Engineer: The target is the Ribonucleases P/MRP subunit Pop8-like domain-containing protein from Agaricomycetes: MPSLKTSYHYIRFSVSPPTSDALKIRKTVQDALMQSFGLVAANTYMDVLWLAEDGSEIVLRVGESDASNVMVAVTTSTSSPRLSVTRESPFLPSLLASNINL

The starting binder is a nanobody: DVQLVESGGGLVQPGGSLRLSCAASGRTFDIIFMGWFRQAPGKEREFIGAIDGETGNTYYALSEKGRFTISRDNSKNTLYLQMNSLRPEDTAVYYCAAIFVNRVKYRLKNYWGQGTLVTVSS

Modelled complex:
């Protein structure tokens, strides 16, 4: 039986205005996906891994195959808070190197 | 909390091989990445590679030339670094690191081992 391969992609967003409520940010992404790609896309797996203390940034984990759609949907959305992609990678540590205080 | 303990370092001749181990203990369920770094005297710490704790996918530094392989045991609590065709410039302190996620507060934290010295010399 071939094994099912799971692969993730990590997206770091700036958040404007700063938002400390991870559920609100999650809903913003879900709504953007609904608007861009419809109802099925709104059920896309996403996991919030990190939220900056001042609410200005977030790191989201999504499935590798969904990452492009998430970034497109968020970039074209006009809702608040506005999310802008600052970095993305299949390798989480690359997103953490300079600005995340670990 | 998490503790990381490296072992397997020592003196090895050029062209030789060595396998380093990193044992993780404590709250290991929340480790999402583990990896290897090294620091040679007078140089900055250098990333070697890492493994995704959930998927098992491995990632290597672009400068890695395929002499080093990262793996882990079945428990997923011990990380290995297999080093082959060792050269004097591989002499360094080798560090294990892990990224821990706090799933309540959305925080990431790095844990580091003490390091294990590898000396490649004839």
């Amino acid at each position: 039986m071939p094994s099912l391969k799971t692969s993730y992609h990590y997206i770091r967003f700036s958040v404007s205005p700063p938002t400390s409520d991870a559920l609100k940010i999650r809903k913003t992404v879900q709504d953007a996906l609904m608007q861009s790609f419809g109802l099925v896309a709104a059920n896309t797996y996403m996991d919030v891994l990190w939220l900056a203390e001042d609410g200005s940034e977030i790191v989201l984990r999504v499935g590798e195959s969904d990452a492009s759609n998430v970034m497109v949907a968020v970039t074209t959305s006009t809702s608040s808070p506005r999310l802008s992609v600052t970095r993305e990678s299949p390798f989480l540590p690359s997103l953490l190197a300079s600005n995340i205080n670990l | 909390d998490v503790q990381l303990v490296e072992s397997g370092g020592g003196l090895v001749q050029p062209g030789g091989s060595l396998r380093l181990s990193c044992a993780a203990s404590g709250r290991t369920f929340d480790i999402i990445f583990m990896g290897w770094f090294r620091q040679a005297p007078g140089k900055e710490r250098e990333f070697i590679g890492a493994i995704d704790g959930e998927t098992g996918n491995t990632y290597y530094a672009l400068s890695e030339k395929g002499r080093f392989t990262i793996s882990r045991d079945n428990s997923k609590n011990t990380l290995y670094l297999q080093m082959n065709s060792l050269r004097p410039e591989d002499t360094a302190v080798y560090y294990c690191a892990a990224i821990f996620v706090n799933r309540v507060k959305y925080r990431l934290k790095n844990y580091w081992g003490q390091g294990t010295l590898v000396t490649v010399s004839s």

Analyst: Every structure and binding outcome here is predicted rather than measured.

Engineer: Numbering each chain sequentially, what does the binder swap Asp52Arg do to affinity?

Analyst: It sharply reduces predicted affinity. Asp52, in CDR2, hydrogen bonds to target Tyr10, and with arginine no reliable complex emerges. A long, positive side chain probably cannot stand in for the short acid.

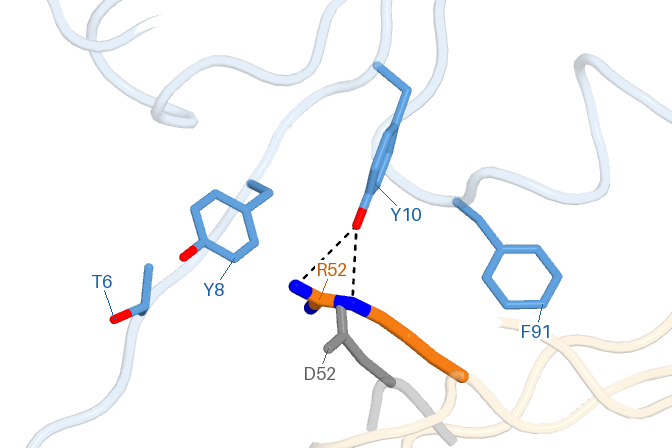
Asp52Arg near target Tyr8, Tyr10 and Phe91, with the old side chain gray, the new one orange and target residues blue. These views use one predicted model apiece and draw its polar contacts as dashes; the text goes by what most predictions agree on, which may be fewer bonds.

Engineer: Is Thr55Gln with Leu108Trp harmful or helpful to the complex?

Analyst: Very harmful, in the prediction. CDR2's Thr55 rests against target Thr6 and Tyr8, and CDR3's Leu108 against target Trp50 and Leu96. This candidate cannot be placed with confidence. Both replacements are larger, so either might crowd its site.

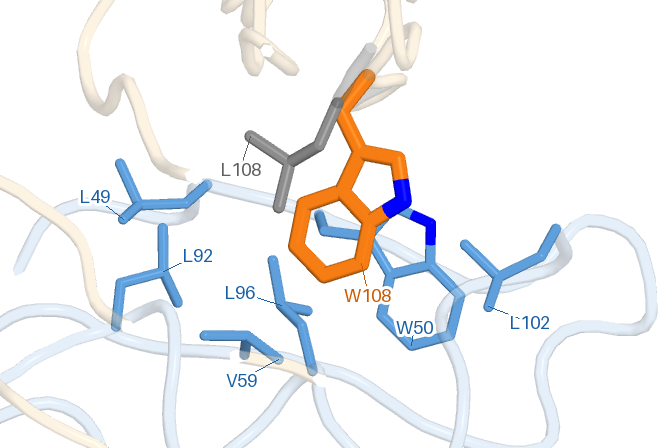
Leu108Trp among target Leu49, Trp50, Leu92 and Leu96.

Engineer: Is binding lower or higher after Phe33Tyr with Arg103Leu?

Analyst: Predicted binding is far lower. CDR1's Phe33 nestles among target Tyr10, Phe91, Leu92 and Pro93, while CDR3's Arg103 lies near the similarly charged target Arg61. Despite removing that possible repulsion, the pair yields no dependable structure, and the two effects cannot be separated.

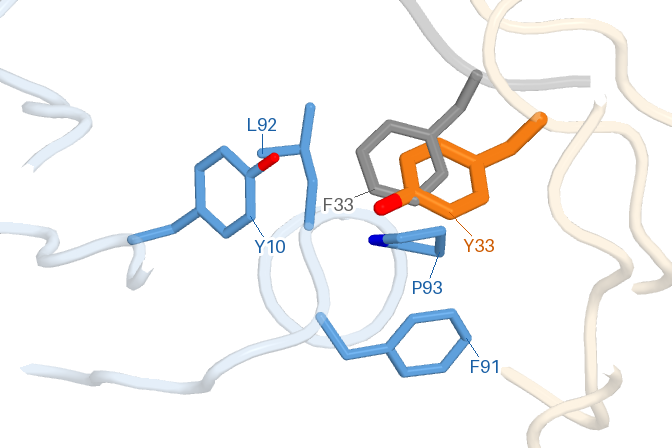
Phe33Tyr beside target Tyr10, Phe91, Leu92 and Pro93.

Engineer: What does Ile99Leu do to affinity?

Analyst: It raises predicted affinity, and this candidate becomes the working design. Isoleucine at this CDR3 position touches only target Pro93, whereas leucine also reaches Leu92 and Leu96. Branching farther from the backbone seems to fit this hydrophobic patch better.

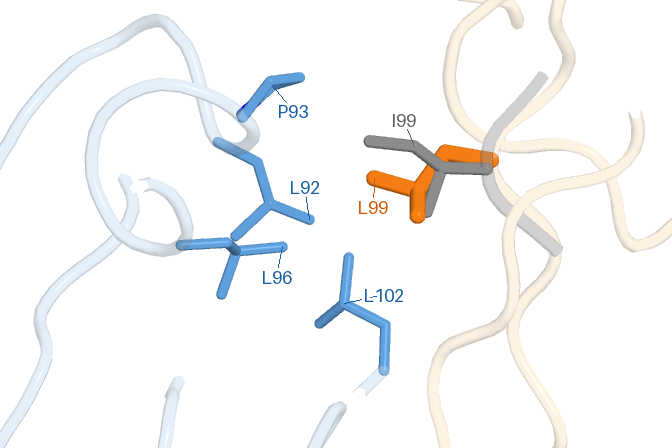
Ile99Leu with target Leu92, Pro93, Leu96 and Leu102.

Engineer: Does Leu99Gly harm or help the complex?

Analyst: It greatly harms the modelled complex. Glycine keeps none of leucine's contacts, and binder Phe33 also loses its packing against target Tyr10, Phe91 and Leu92. That suggests Leu99 helps seat the nearby ring as well.

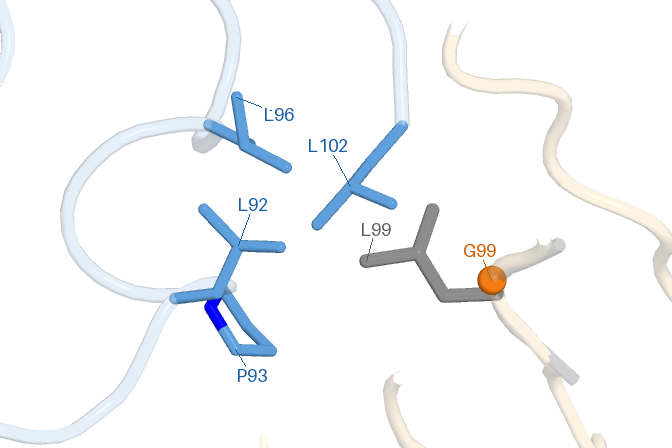
Leu99Gly with target Leu92, Pro93, Leu96 and Leu102.

Engineer: Is binding lower or higher with Arg103Ser and Arg107Gly?

Analyst: Much lower, by prediction. In the working design, these CDR3 arginines form salt bridges, Arg103 to target Asp47 and Arg107 to target Glu53. Arg107 also hydrogen bonds to the backbone of target Leu51. The candidate has no trustworthy placement, perhaps because those links vanish or glycine loosens the loop.

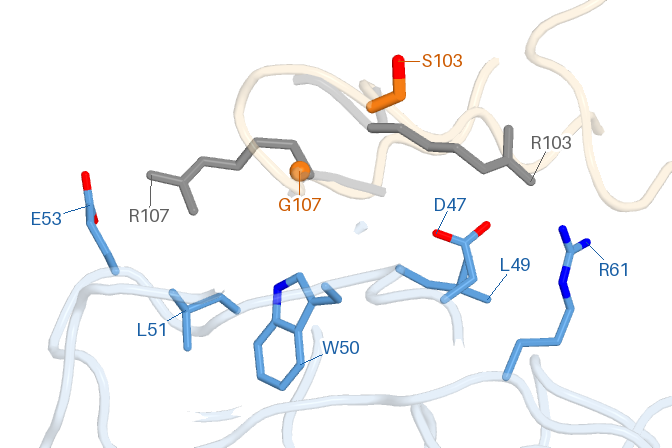
Arg103Ser and Arg107Gly near target Asp47, Leu51, Glu53 and Arg61.

Engineer: How do Leu99Tyr and Tyr106Val together affect affinity?

Analyst: Expected affinity drops steeply. CDR3's Tyr106 lies against target Ala22, Val48, Trp50 and Leu51, and pairs backbone to backbone with that leucine. No convincing complex remains. Valine may cover too little of the strand, or tyrosine may overfill Leu99's site.

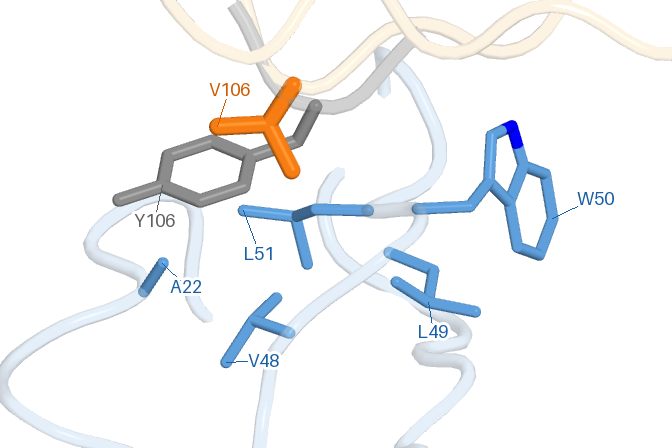
Tyr106Val beside target Ala22, Val48, Trp50 and Leu51.

Engineer: Is Ile32Met harmful or helpful?

Analyst: Neither, as it is predicted to be roughly neutral. CDR1's Ile32 touches target Leu92, and methionine adds target Leu49 and Arg61. The extra contacts bring no clear gain, so the working design keeps isoleucine.

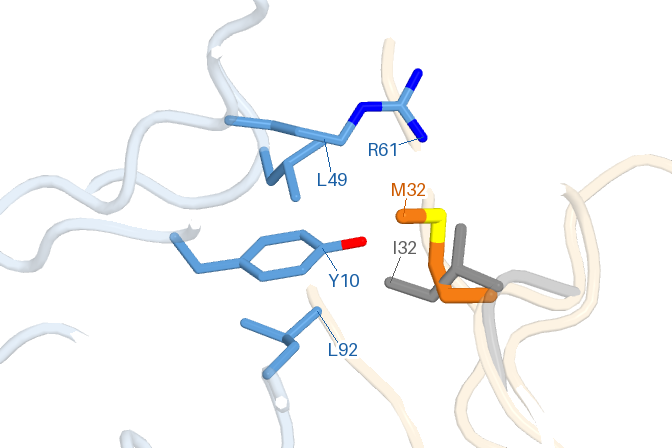
Ile32Met near target Tyr10, Leu49, Arg61 and Leu92.

Engineer: Does binding fall or rise after Phe33Tyr with Thr55Ser?

Analyst: Computed binding falls a long way. Tyr33 retains target Phe91, Leu92 and Pro93 but loses Tyr10. Ser55 gives up threonine's packing against target Tyr8 and only grazes Thr6, while binder Asn57 loses a hydrogen bond to target Lys5. Both candidates carrying Tyr33 fare badly, which casts suspicion on its hydroxyl without isolating it.

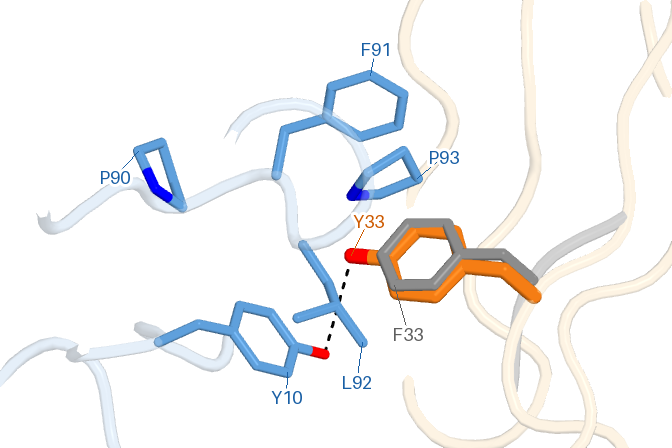
Phe33Tyr among target Tyr10, Pro90, Phe91, Leu92 and Pro93.

Engineer: What do Asp30Ser and Ile32Leu do to affinity?

Analyst: They raise predicted affinity, and both CDR1 swaps join the working design. Position 30 has no lasting target contact before or after. Leu32 trades isoleucine's packing against target Leu92 for light touches on Leu49, Arg61 and Leu92, and binder Asp52 loses its bond to target Tyr10. These contacts do not explain the gain, and neither swap can be credited alone.

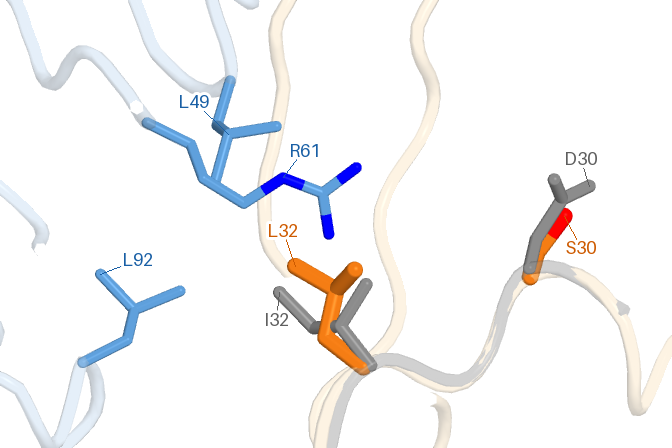
Asp30Ser and Ile32Leu with target Leu49, Arg61 and Leu92.

Engineer: Is Phe33His harmful or helpful to the complex?

Analyst: Strongly harmful, as modelled. Histidine keeps target Phe91, Leu92 and Pro93 but loses Tyr10. Binder Glu54 also lets go of target Tyr8, and binder Val101 of target Leu49. Like tyrosine, histidine adds polarity where the target seems to prefer a nonpolar ring.

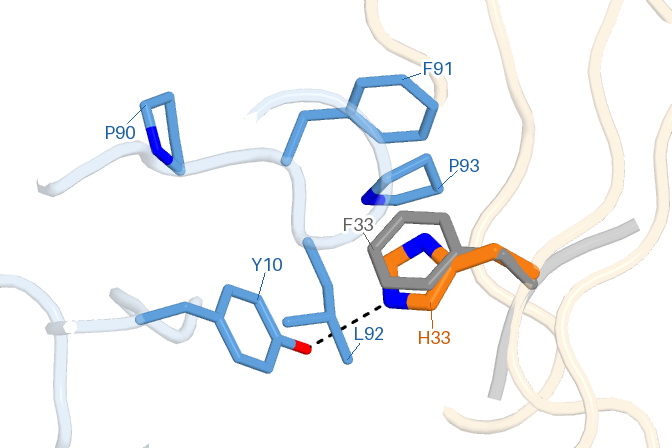
Phe33His beside target Tyr10, Phe91, Leu92 and Pro93.

Engineer: Is binding lower or higher after Ala50Glu with Arg107Lys?

Analyst: Far lower, the prediction says. CDR2's Ala50 sits against target Phe91, and glutamate presses a charge against both Phe91 and Pro93, which is plausibly costly. Lys107 loses arginine's bond to the target's Leu51 backbone and only skims Leu49, Trp50 and Glu53. Binder Asn57 gains a bond to the backbone of target Thr6, but binder Phe33, Glu54 and Val101 all lose some packing.

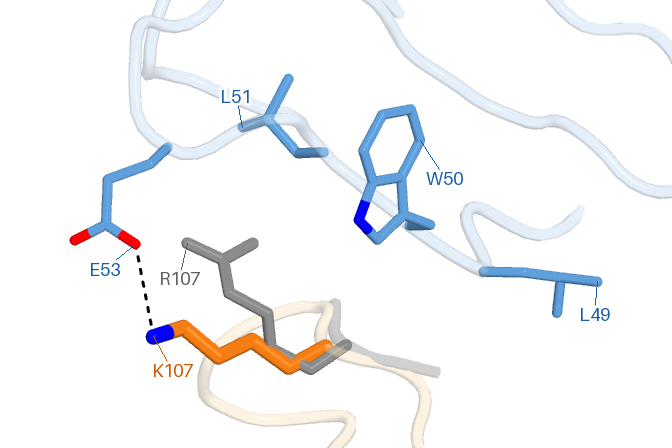
Arg107Lys near target Leu49, Trp50, Leu51 and Glu53.

Engineer: What happens to affinity with Arg107Lys and Lys109Phe?

Analyst: Predicted affinity stays about the same, and neither swap is kept. Lys107 again loses the backbone bond, just brushing target Leu49 and Trp50. In CDR3, Lys109 grazes target Leu102, while phenylalanine finds no stable partner. Since Lys107 is tolerated here, Ala50Glu is the likelier cause of the previous drop.

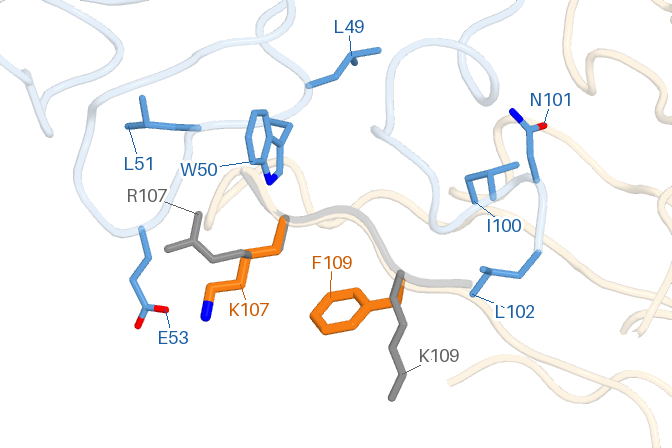
Arg107Lys and Lys109Phe with target Leu49, Trp50, Leu51 and Leu102.

Engineer: Does Gly53Trp harm or help?

Analyst: It helps the predicted complex and enters the working design. Neither glycine nor tryptophan at this CDR2 position holds a contact with the target, so contacts leave the gain unexplained. An effect on loop shape is one possibility.

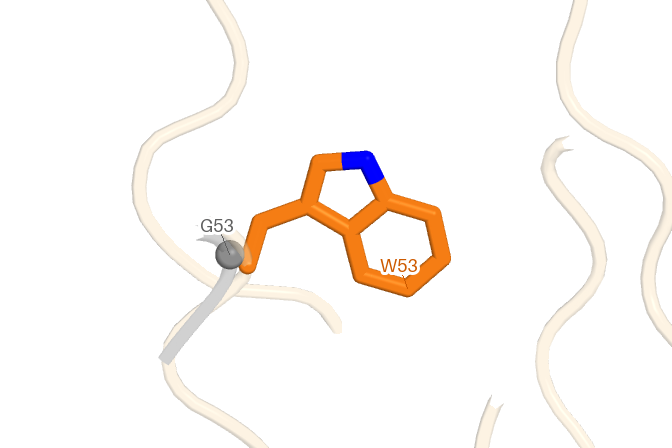
Gly53Trp, with no target residue close enough to be drawn.

Engineer: Is binding lower or higher after Asn110Ile?

Analyst: Neither, with computed binding essentially unchanged. CDR3's Asn110 touches target Asn101 and hydrogen bonds to its backbone. Isoleucine leans on target Leu102 instead, while the binder's framework Phe37 loses contact with that leucine. The changes may cancel out, and asparagine stays.

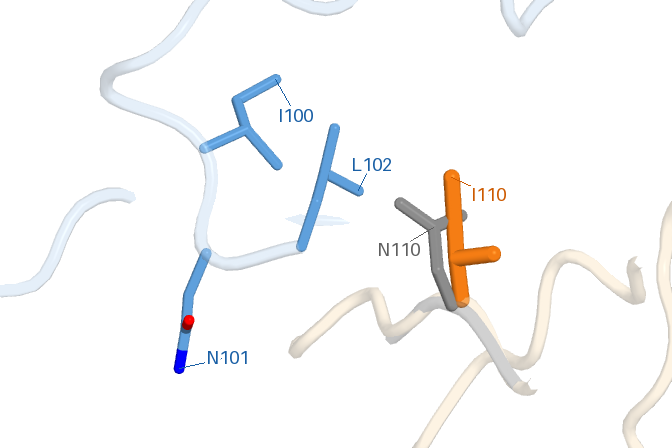
Asn110Ile beside target Ile100, Asn101 and Leu102.

Engineer: What do Arg107Asn and Leu108Asp do to affinity?

Analyst: They greatly reduce expected affinity. Arg107 bonds to the backbone of target Leu51, and Leu108 fits against target Trp50 and Leu96. With both replaced, the binder's placement is uncertain. A charge in that greasy site is a plausible cause, though Asn107 may contribute.

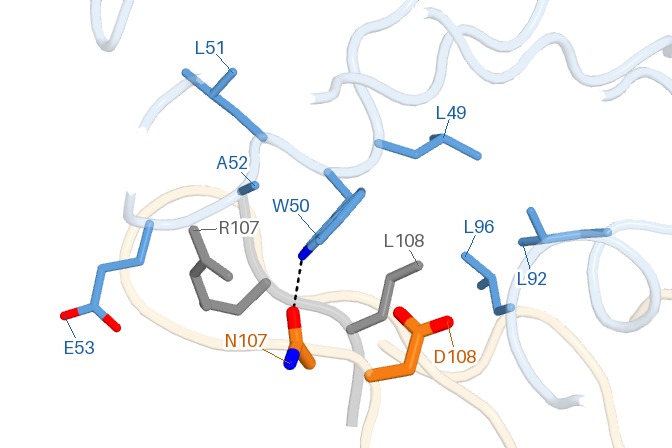
Arg107Asn and Leu108Asp near target Trp50, Leu51, Glu53 and Leu96.

Engineer: Which candidate ranks best overall?

Analyst: The one carrying Asp30Ser, Ile32Leu, Gly53Trp and Ile99Leu, which is predicted to bind far better than the start and has a confidently modelled interface: DVQLVESGGGLVQPGGSLRLSCAASGRTFSILFMGWFRQAPGKEREFIGAIDWETGNTYYALSEKGRFTISRDNSKNTLYLQMNSLRPEDTAVYYCAALFVNRVKYRLKNYWGQGTLVTVSS

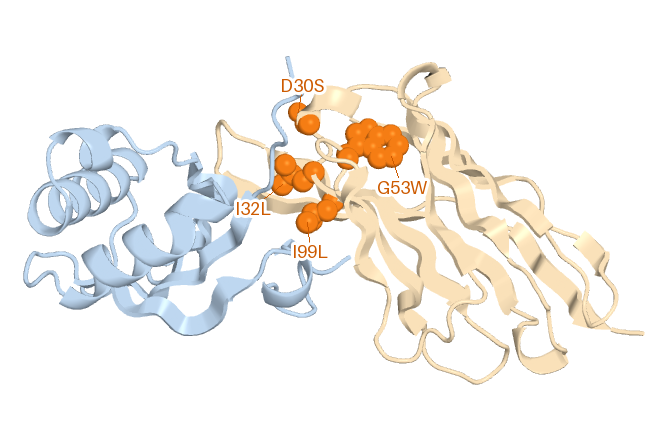
The whole final complex, with the target pale blue, the binder pale orange and side chains that differ from the start as orange spheres.

Engineer: What does this target want from a binder?

Analyst: The predictions favor nonpolar cover for target Phe91, Leu92, Pro93 and Leu96. The clearest preferences in the binder are phenylalanine at 33 and leucine at 99, with paired swaps also pointing to a small Ala50 and an aliphatic Leu108. Binder Tyr106 lays an aromatic ring along the strand around target Trp50.

Polar links complete the model: binder Glu54 to target Tyr8 and Arg61, binder Arg103 to target Asp47, and binder Tyr59, Arg107 and Asn110 to the target backbone, though the last two appear replaceable. Binder Trp53 and the Ser30 and Leu32 pair are favored for reasons the contacts do not show.

The predictions argue against arginine at 52, glycine at 99 and polar rings at 33. Less certainly, because those swaps come in pairs, they disfavor acids at 50 or 108, extra bulk at 55 or 108, shrinking Tyr106, and removing Arg103 and Arg107 together.